Biochemist: The target is a toxin-activating lysine-acyltransferase from Bradyrhizobium.

Target sequence: QAGASAPGQPAAAPPPKTVSQVLGEITWLMTQSPRHKSIPLGDLEWLVMPAILLKQFRMFYKGEQPVGVAVWALVDDLVAKRIDAGDKRLTAVEWKSGANMRILDVVAPFGAEAEMREQLAAI

Starting minibinder: QELEEFRDAVREAGGSASRAFLEAVLVAAAEERGESSLSREELRRLAERLAEAQREKPLEDYTLDELAEIFRQ

Predicted structure:
Amino acid sequence: QAGASAPGQPAAAPPPKTVSQVLGEITWLMTQSPRHKSIPLGDLEWLVMPAILLKQFRMFYKGEQPVGVAVWALVDDLVAKRIDAGDKRLTAVEWKSGANMRILDVVAPFGAEAEMREQLAAI
Amino acid sequence: QELEEFRDAVREAGGSASRAFLEAVLVAAAEERGESSLSREELRRLAERLAEAQREKPLEDYTLDELAEIFRQ
């Protein structure tokens, strides 16, 4: 196969990680992102924790190094309209309220965000 | 409400998980069981299983597959 994998490829069967290890990788990526590094730490409870527990996230790796993460919600029509209007703060129930997929955030501090979003749209 | 009772039961067993974390746990547990929500009895049984799991290590030190197994039974 080609000698280099594209940044942001979905990882094949990654090794099992604990909830805290996944949060640690996501947090580390956020510290590398100017857009994300000022987020109050307590906001991670509603920004990422539901995604982790519901398995509605995808880590992207280059080798074993995390290079990006995307989180999405599966929402009803009303929640979808709120998200589309810019309100991305969801309750835990809203994260799995319907069938409309909405990417809530992509953290890609080393580039390739567009490619990551494109791969998620094929789900 | 049922969430408050569930949260109190898990915390009485020595857990320190936040309300937001436990809310997400309930949604994930219902999803793993193929249900839109858990009954009062199912919530109590889940709280007991989580309390047992927390005696070994914090819930966040489990993998997602291990938690899914706990949620299913």

Every structure and binding outcome we discuss is computed rather than measured.

Would p.Ala24Ser + p.Glu31Leu in the binder count as affinity maturation?

Structural biologist: No, predicted affinity stays about flat. In the binder's second helix, Ala24 rests on target Pro50, whereas Ser24 meets target Leu53. Leu31 still touches target Lys96 but cannot form glutamate's salt bridge. We keep the starting design as the parent sequence, our best so far.

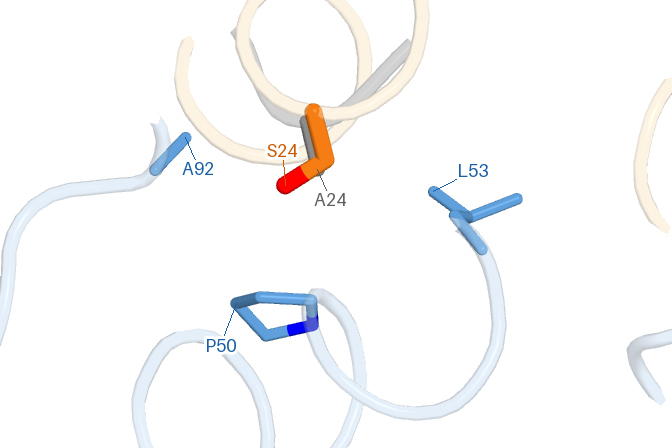
Binder p.Ala24Ser near target Pro50, Leu53 and Ala92, with the old side chain gray, the new one orange and target residues blue. Only one of the repeated predictions is pictured each time, with dashes for its possible hydrogen bonds; the discussion ignores those that don't recur across predictions.

Biochemist: Evaluate the effect of p.Ala28Leu + p.Leu64Tyr on affinity.

Structural biologist: Predicted affinity decreases sharply. Binder position 28 shifts from target Leu53 to Leu54. In the fourth helix, Leu64 nestles against target Ile52, Lys55 and Phe57; the bulkier tyrosine trades Ile52 for Val22. Binder Glu60 also loses its backbone hydrogen bond to target Val19.

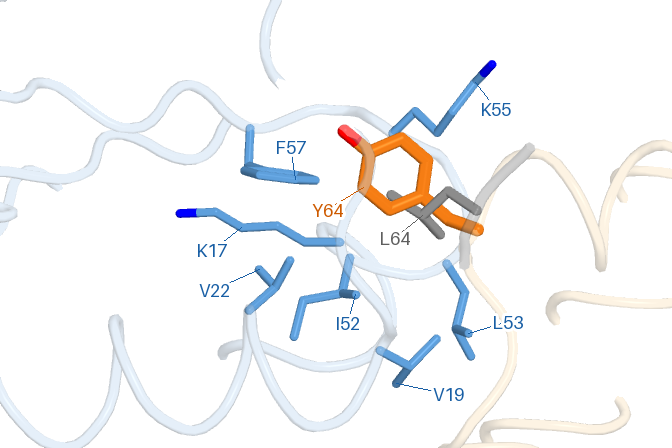
Binder p.Leu64Tyr among target Val22, Ile52, Lys55 and Phe57.

Biochemist: Does p.Glu32Gln + p.Leu64Tyr weaken or strengthen the grip?

Structural biologist: It greatly weakens the predicted grip. Neutral Gln32 gives up the salt bridge to target Lys55. Tyr64 again misses target Ile52, and the same backbone bond disappears. That repetition suggests tyrosine fits poorly here, though neither round isolates it.

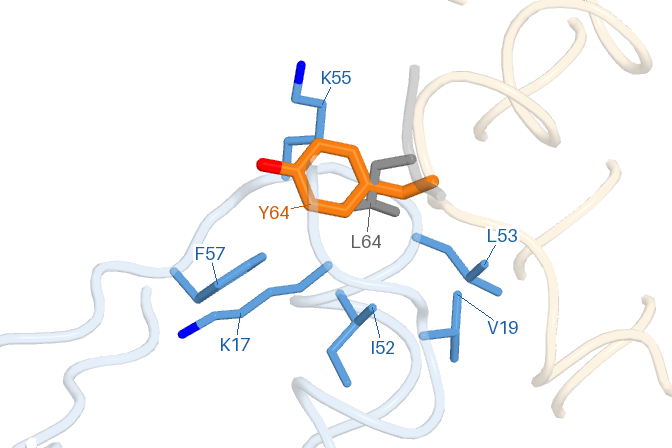
Binder p.Leu64Tyr beside target Ile52, Lys55 and Phe57.

Biochemist: Is p.Ala20Ile + p.Asp65Glu deleterious to binding?

Structural biologist: No, it is predicted to be advantageous, and both changes enter the parent sequence. Ile20, in the second helix, lies against target Glu45 as alanine does, and Glu65 preserves the salt bridge to target Lys55. More packing surface or a longer reach may help, but I cannot separate the two.

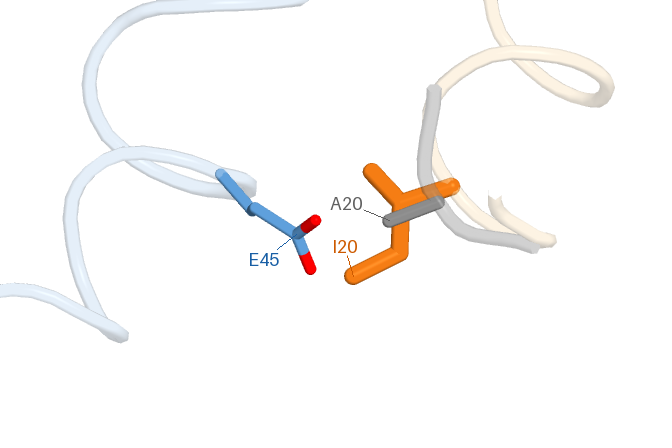
Binder p.Ala20Ile beside target Glu45.

Biochemist: I need a binder at least as good as the parent sequence. Does p.Thr63Ile + p.Glu65Met clear that bar?

Structural biologist: No, it is predicted to fall far short. In the parent sequence, loop residue Thr63 lies along target Pro16, Lys17 and Thr18, while Glu65 pairs with target Lys55. Both replacements are nonpolar, and methionine cannot make that salt bridge. The variant cannot be placed reliably, so its contacts are unknown.

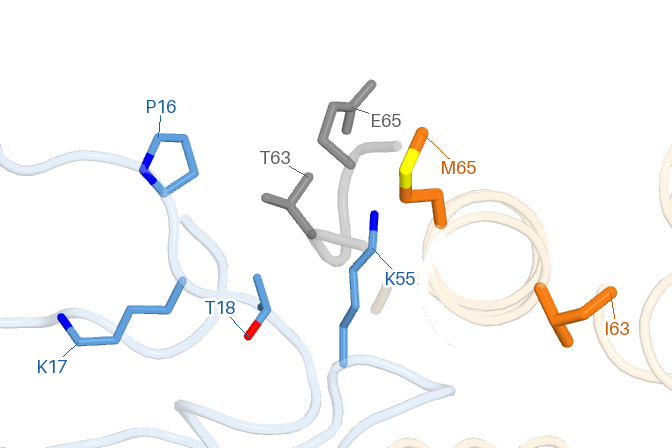
Binder p.Thr63Ile + p.Glu65Met laid onto the earlier pose, near target Pro16, Lys17, Thr18 and Lys55.

Biochemist: I'm curious whether p.Glu31Asn + p.Glu65Asp + p.Ala68Met leaves the target bound more firmly.

Structural biologist: No, less firmly in the prediction. Asn31 touches target Lys96 without a salt bridge. Asp65 keeps its bridge to target Lys55, and Met68 settles against that lysine, which alanine only grazes, but binder Glu32 loses its own bridge there. Lost charge pairing may outweigh the added packing.

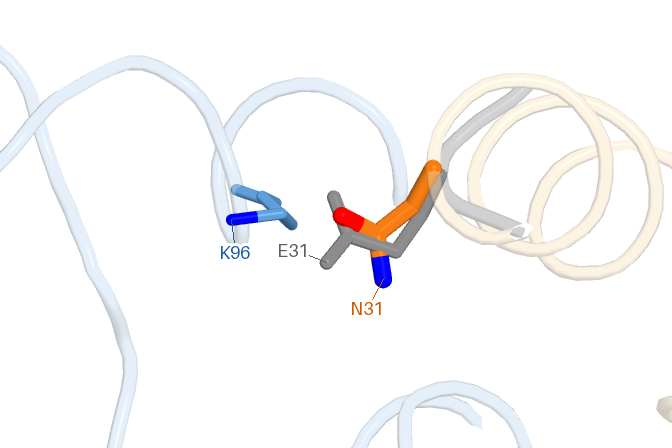
Binder p.Glu31Asn beside target Lys96.

Biochemist: Would p.Val27Trp + p.Thr63Glu mature affinity?

Structural biologist: No, it severely erodes predicted affinity. Val27, in the second helix, fits among target Leu54, Ala92, Val93 and Lys96; tryptophan retains only the last two, perhaps being too large for that spot. Glu63 lacks threonine's contact with target Thr18, and binder Glu60 loses its backbone bond to target Val19.

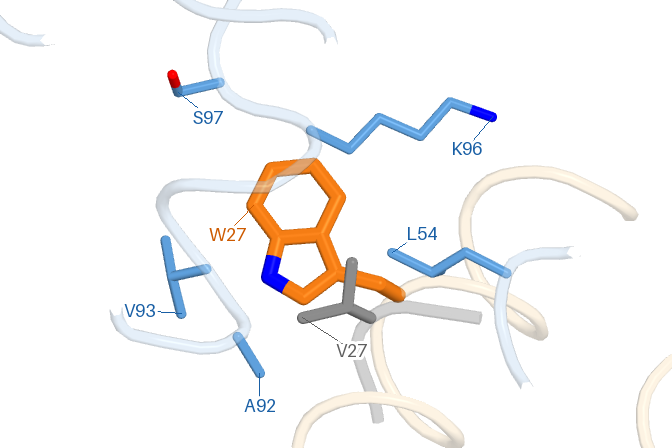
Binder p.Val27Trp among target Leu54, Ala92, Val93 and Lys96.

Biochemist: Evaluate how p.Ile20Asn + p.Tyr62Gln affects affinity.

Structural biologist: Computed affinity decreases. Asn20 adds a hydrogen bond to target Glu45, and loop residue Gln62 keeps the backbone bond to target Val19, so those contacts do not explain it. Packing lost elsewhere, including binder Val27 against target Lys96, may contribute.

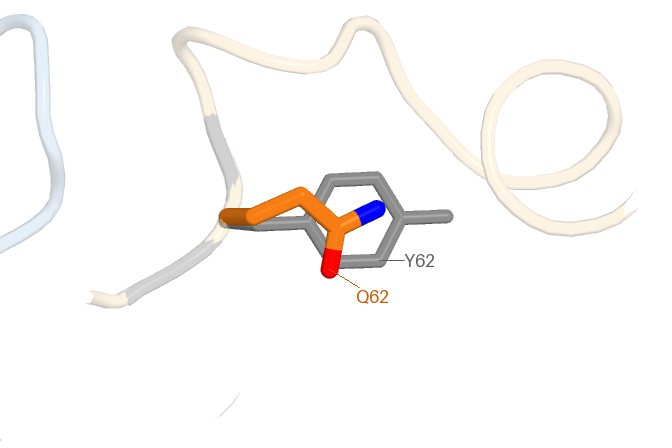
Binder p.Tyr62Gln, with no target residue near enough to draw.

Biochemist: Does p.Phe21Leu + p.Glu32Asp weaken or strengthen the grip?

Structural biologist: It weakens the modelled grip. Both changes shorten side chains in the second helix. Phe21 spans target Met49 and Leu53, whereas leucine reaches only Leu53, and Asp32 loses the salt bridge to target Lys55. Keeping the chemical character may not suffice without the reach.

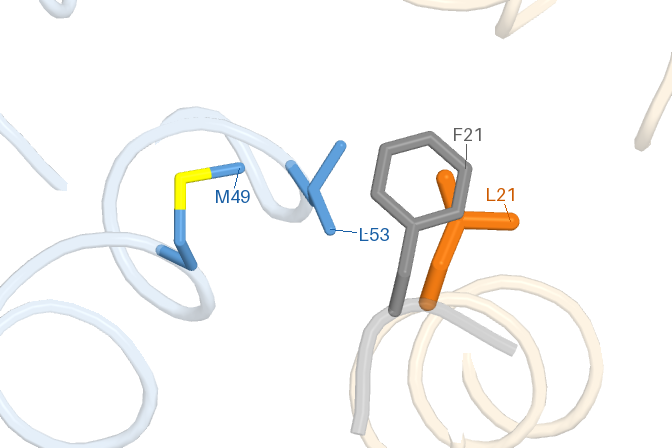
Binder p.Phe21Leu beside target Met49 and Leu53.

Biochemist: Is p.Ser18Tyr + p.Phe21Trp deleterious?

Structural biologist: Yes, it is predicted to be deleterious. Loop residue Ser18 brushes target Glu45, while tyrosine finds no lasting partner. Trp21 keeps target Met49 and Leu53 and adds Val19, so the contacts offer no clear explanation.

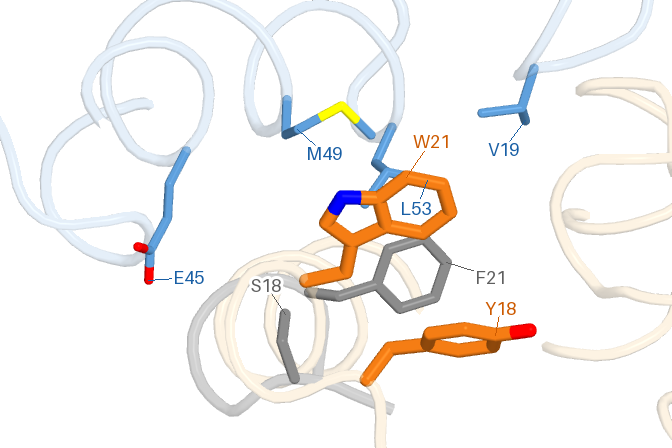
Binder p.Ser18Tyr + p.Phe21Trp near target Val19, Glu45, Met49 and Leu53.

Biochemist: Is p.Glu23Lys + p.Glu31Gln at least as good as the parent sequence?

Structural biologist: No, it falls far short in the prediction. Position 23 touches target Ala92 with either charge, but Gln31 loses the salt bridge to target Lys96, and binder Val27 also parts from that lysine. Since Leu31 loses the bridge without a net penalty in the first round, the charge reversal or lost packing may matter too.

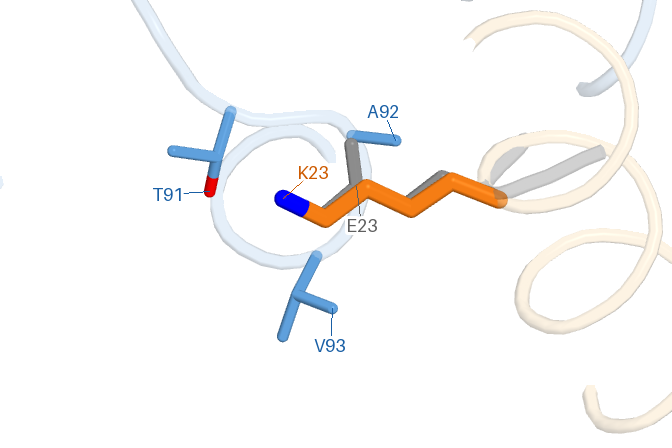
Binder p.Glu23Lys near target Thr91, Ala92 and Val93.

Biochemist: I wonder whether p.Ile20Arg + p.Phe21Lys holds the target more firmly.

Structural biologist: No, the expected hold is less firm. Arg20 keeps target Glu45 and reaches Trp46, but brings positive charge near target Arg89. Lys21 gives up phenylalanine's packing against target Met49 and Leu53. Repulsion and lost hydrophobic contact are both plausible costs.

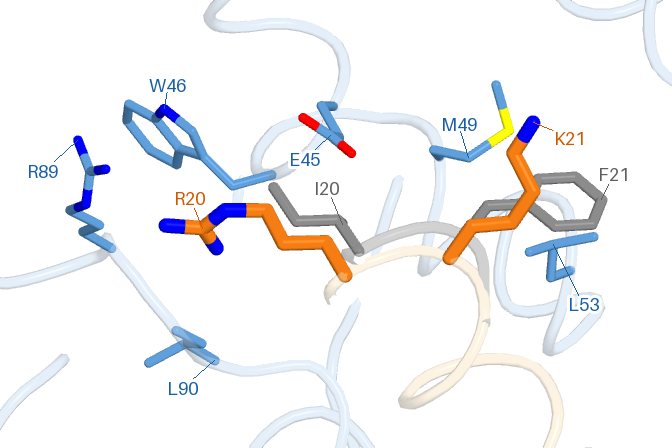
Binder p.Ile20Arg + p.Phe21Lys near target Glu45, Trp46, Met49, Leu53 and Arg89.

Biochemist: Would p.Val27Trp + p.Glu65Tyr count as affinity maturation?

Structural biologist: No, predicted affinity stays roughly flat, and the parent sequence stands. The binder sits differently, however: Trp27 leaves valine's site for target Ser20 and Gln21, while Tyr65 exchanges the bridge to target Lys55 for packing and a backbone bond with target Lys37. This says little about tolerance in the original pose.

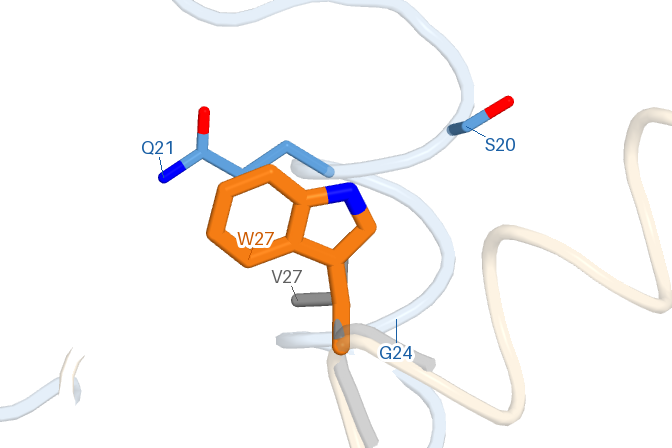
Binder p.Val27Trp, with the old binder laid onto the new pose, near target Ser20, Gln21 and Gly24.

Biochemist: Evaluate the effect of p.Leu3Phe + p.Val10Phe.

Structural biologist: Predicted affinity increases, and both changes join the parent sequence. Neither position, in the first helix, contacts the target consistently before or after, so direct contacts cannot explain the gain. The rings might improve the binder's own packing, but that is conjecture.

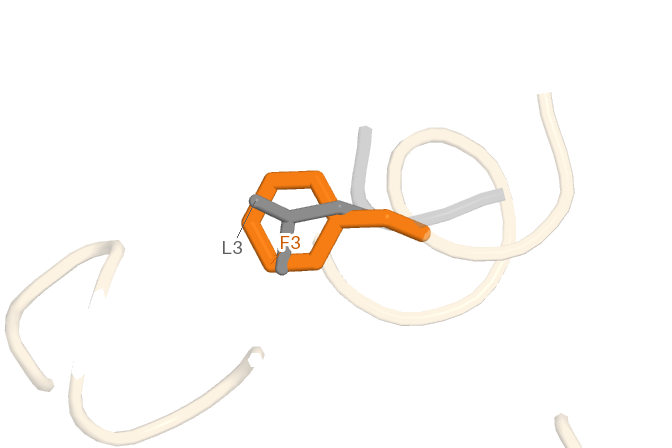
Binder p.Leu3Phe, with no target residue near enough to draw.

Biochemist: Does p.Glu23Asp + p.Ala24Ser + p.Arg40Pro weaken or strengthen the grip?

Structural biologist: It strengthens the predicted grip, and all three are carried forward. Their own contacts hardly change: Asp23 skims target Ala92, Ser24 rests on target Pro50 and Leu53, and Pro40, in the third helix, has no stable target partner. Elsewhere, binder Phe3 gains target Val93 and binder Leu64 gains target Val19, suggesting a subtle resettling that I cannot assign to one change.

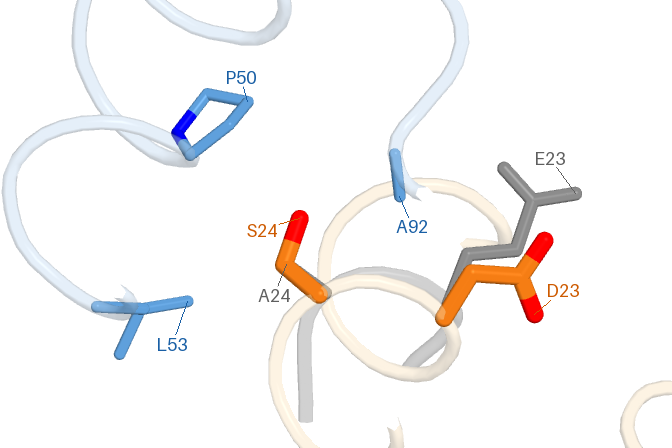
Binder p.Glu23Asp + p.Ala24Ser near target Pro50, Leu53 and Ala92.

Biochemist: Is p.Ser24Phe + p.Leu64Phe deleterious to binding?

Structural biologist: Yes, strongly so in the prediction. Phe24 leaves target Leu53 and reaches Thr91, Ala92 and Trp95, while Phe64 adds target Val22. Meanwhile, binder Ile20 loses target Pro50 and binder Thr63 loses target Thr18. The larger rings may gain their contacts by displacing neighbours.

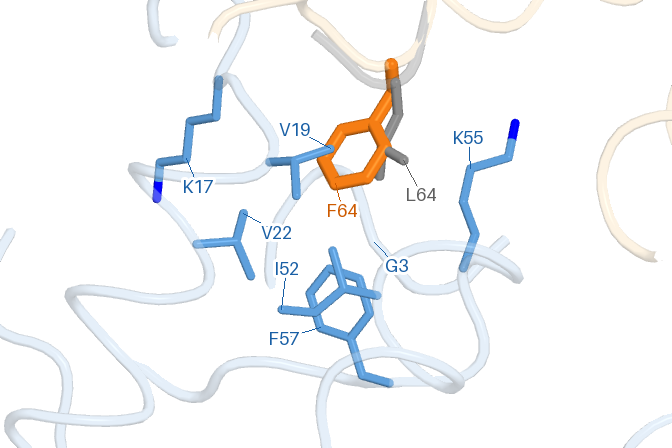
Binder p.Leu64Phe among target Val19, Val22, Ile52, Lys55 and Phe57.

Biochemist: Which design comes out best overall?

Structural biologist: The one carrying p.Leu3Phe + p.Val10Phe + p.Ala20Ile + p.Glu23Asp + p.Ala24Ser + p.Arg40Pro + p.Asp65Glu. It is predicted to be far better than the start, with a confidently modelled interface.

Final sequence: QEFEEFRDAFREAGGSASRIFLDSVLVAAAEERGESSLSPEELRRLAERLAEAQREKPLEDYTLEELAEIFRQ

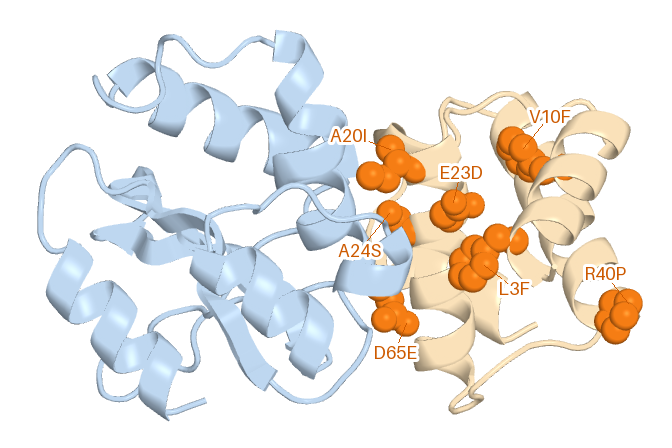
The final complex, with the target pale blue, the binder pale orange and side chains that differ from the start as orange spheres.

Biochemist: What does this target want from a binder?

Structural biologist: The predictions favor two contact regions. Along the binder's second helix, they favor Ile20 against target Glu45, Trp46 and Pro50, and a phenylalanine at 21 across target Met49 and Leu53. A small residue at 24 suits target Pro50 and Leu53, compact Val27 fits target Leu54, Ala92 and Lys96, and acidic Glu31 pairs with that lysine.

In the other region, the binder's loop at 60 to 62 hydrogen-bonds to target Val19 and Ser20, largely through its backbone. Binder Thr63 follows target Pro16 to Thr18, and aliphatic Leu64 sits among target Val19, Ile52, Lys55 and Phe57. The binder keeps glutamates at 32 and 65, although their earlier bridges to target Lys55 are not among the final contacts.

The predictions argue against aromatic bulk at binder positions 24 and 64, or at 27 in this pose, against positive charges at 20 and 21, and against disturbing the loop's backbone bonds. They also favor the phenylalanine pair in the first helix, so positions outside the main interface deserve attention. Because every round combines changes, each single-position preference remains an inference.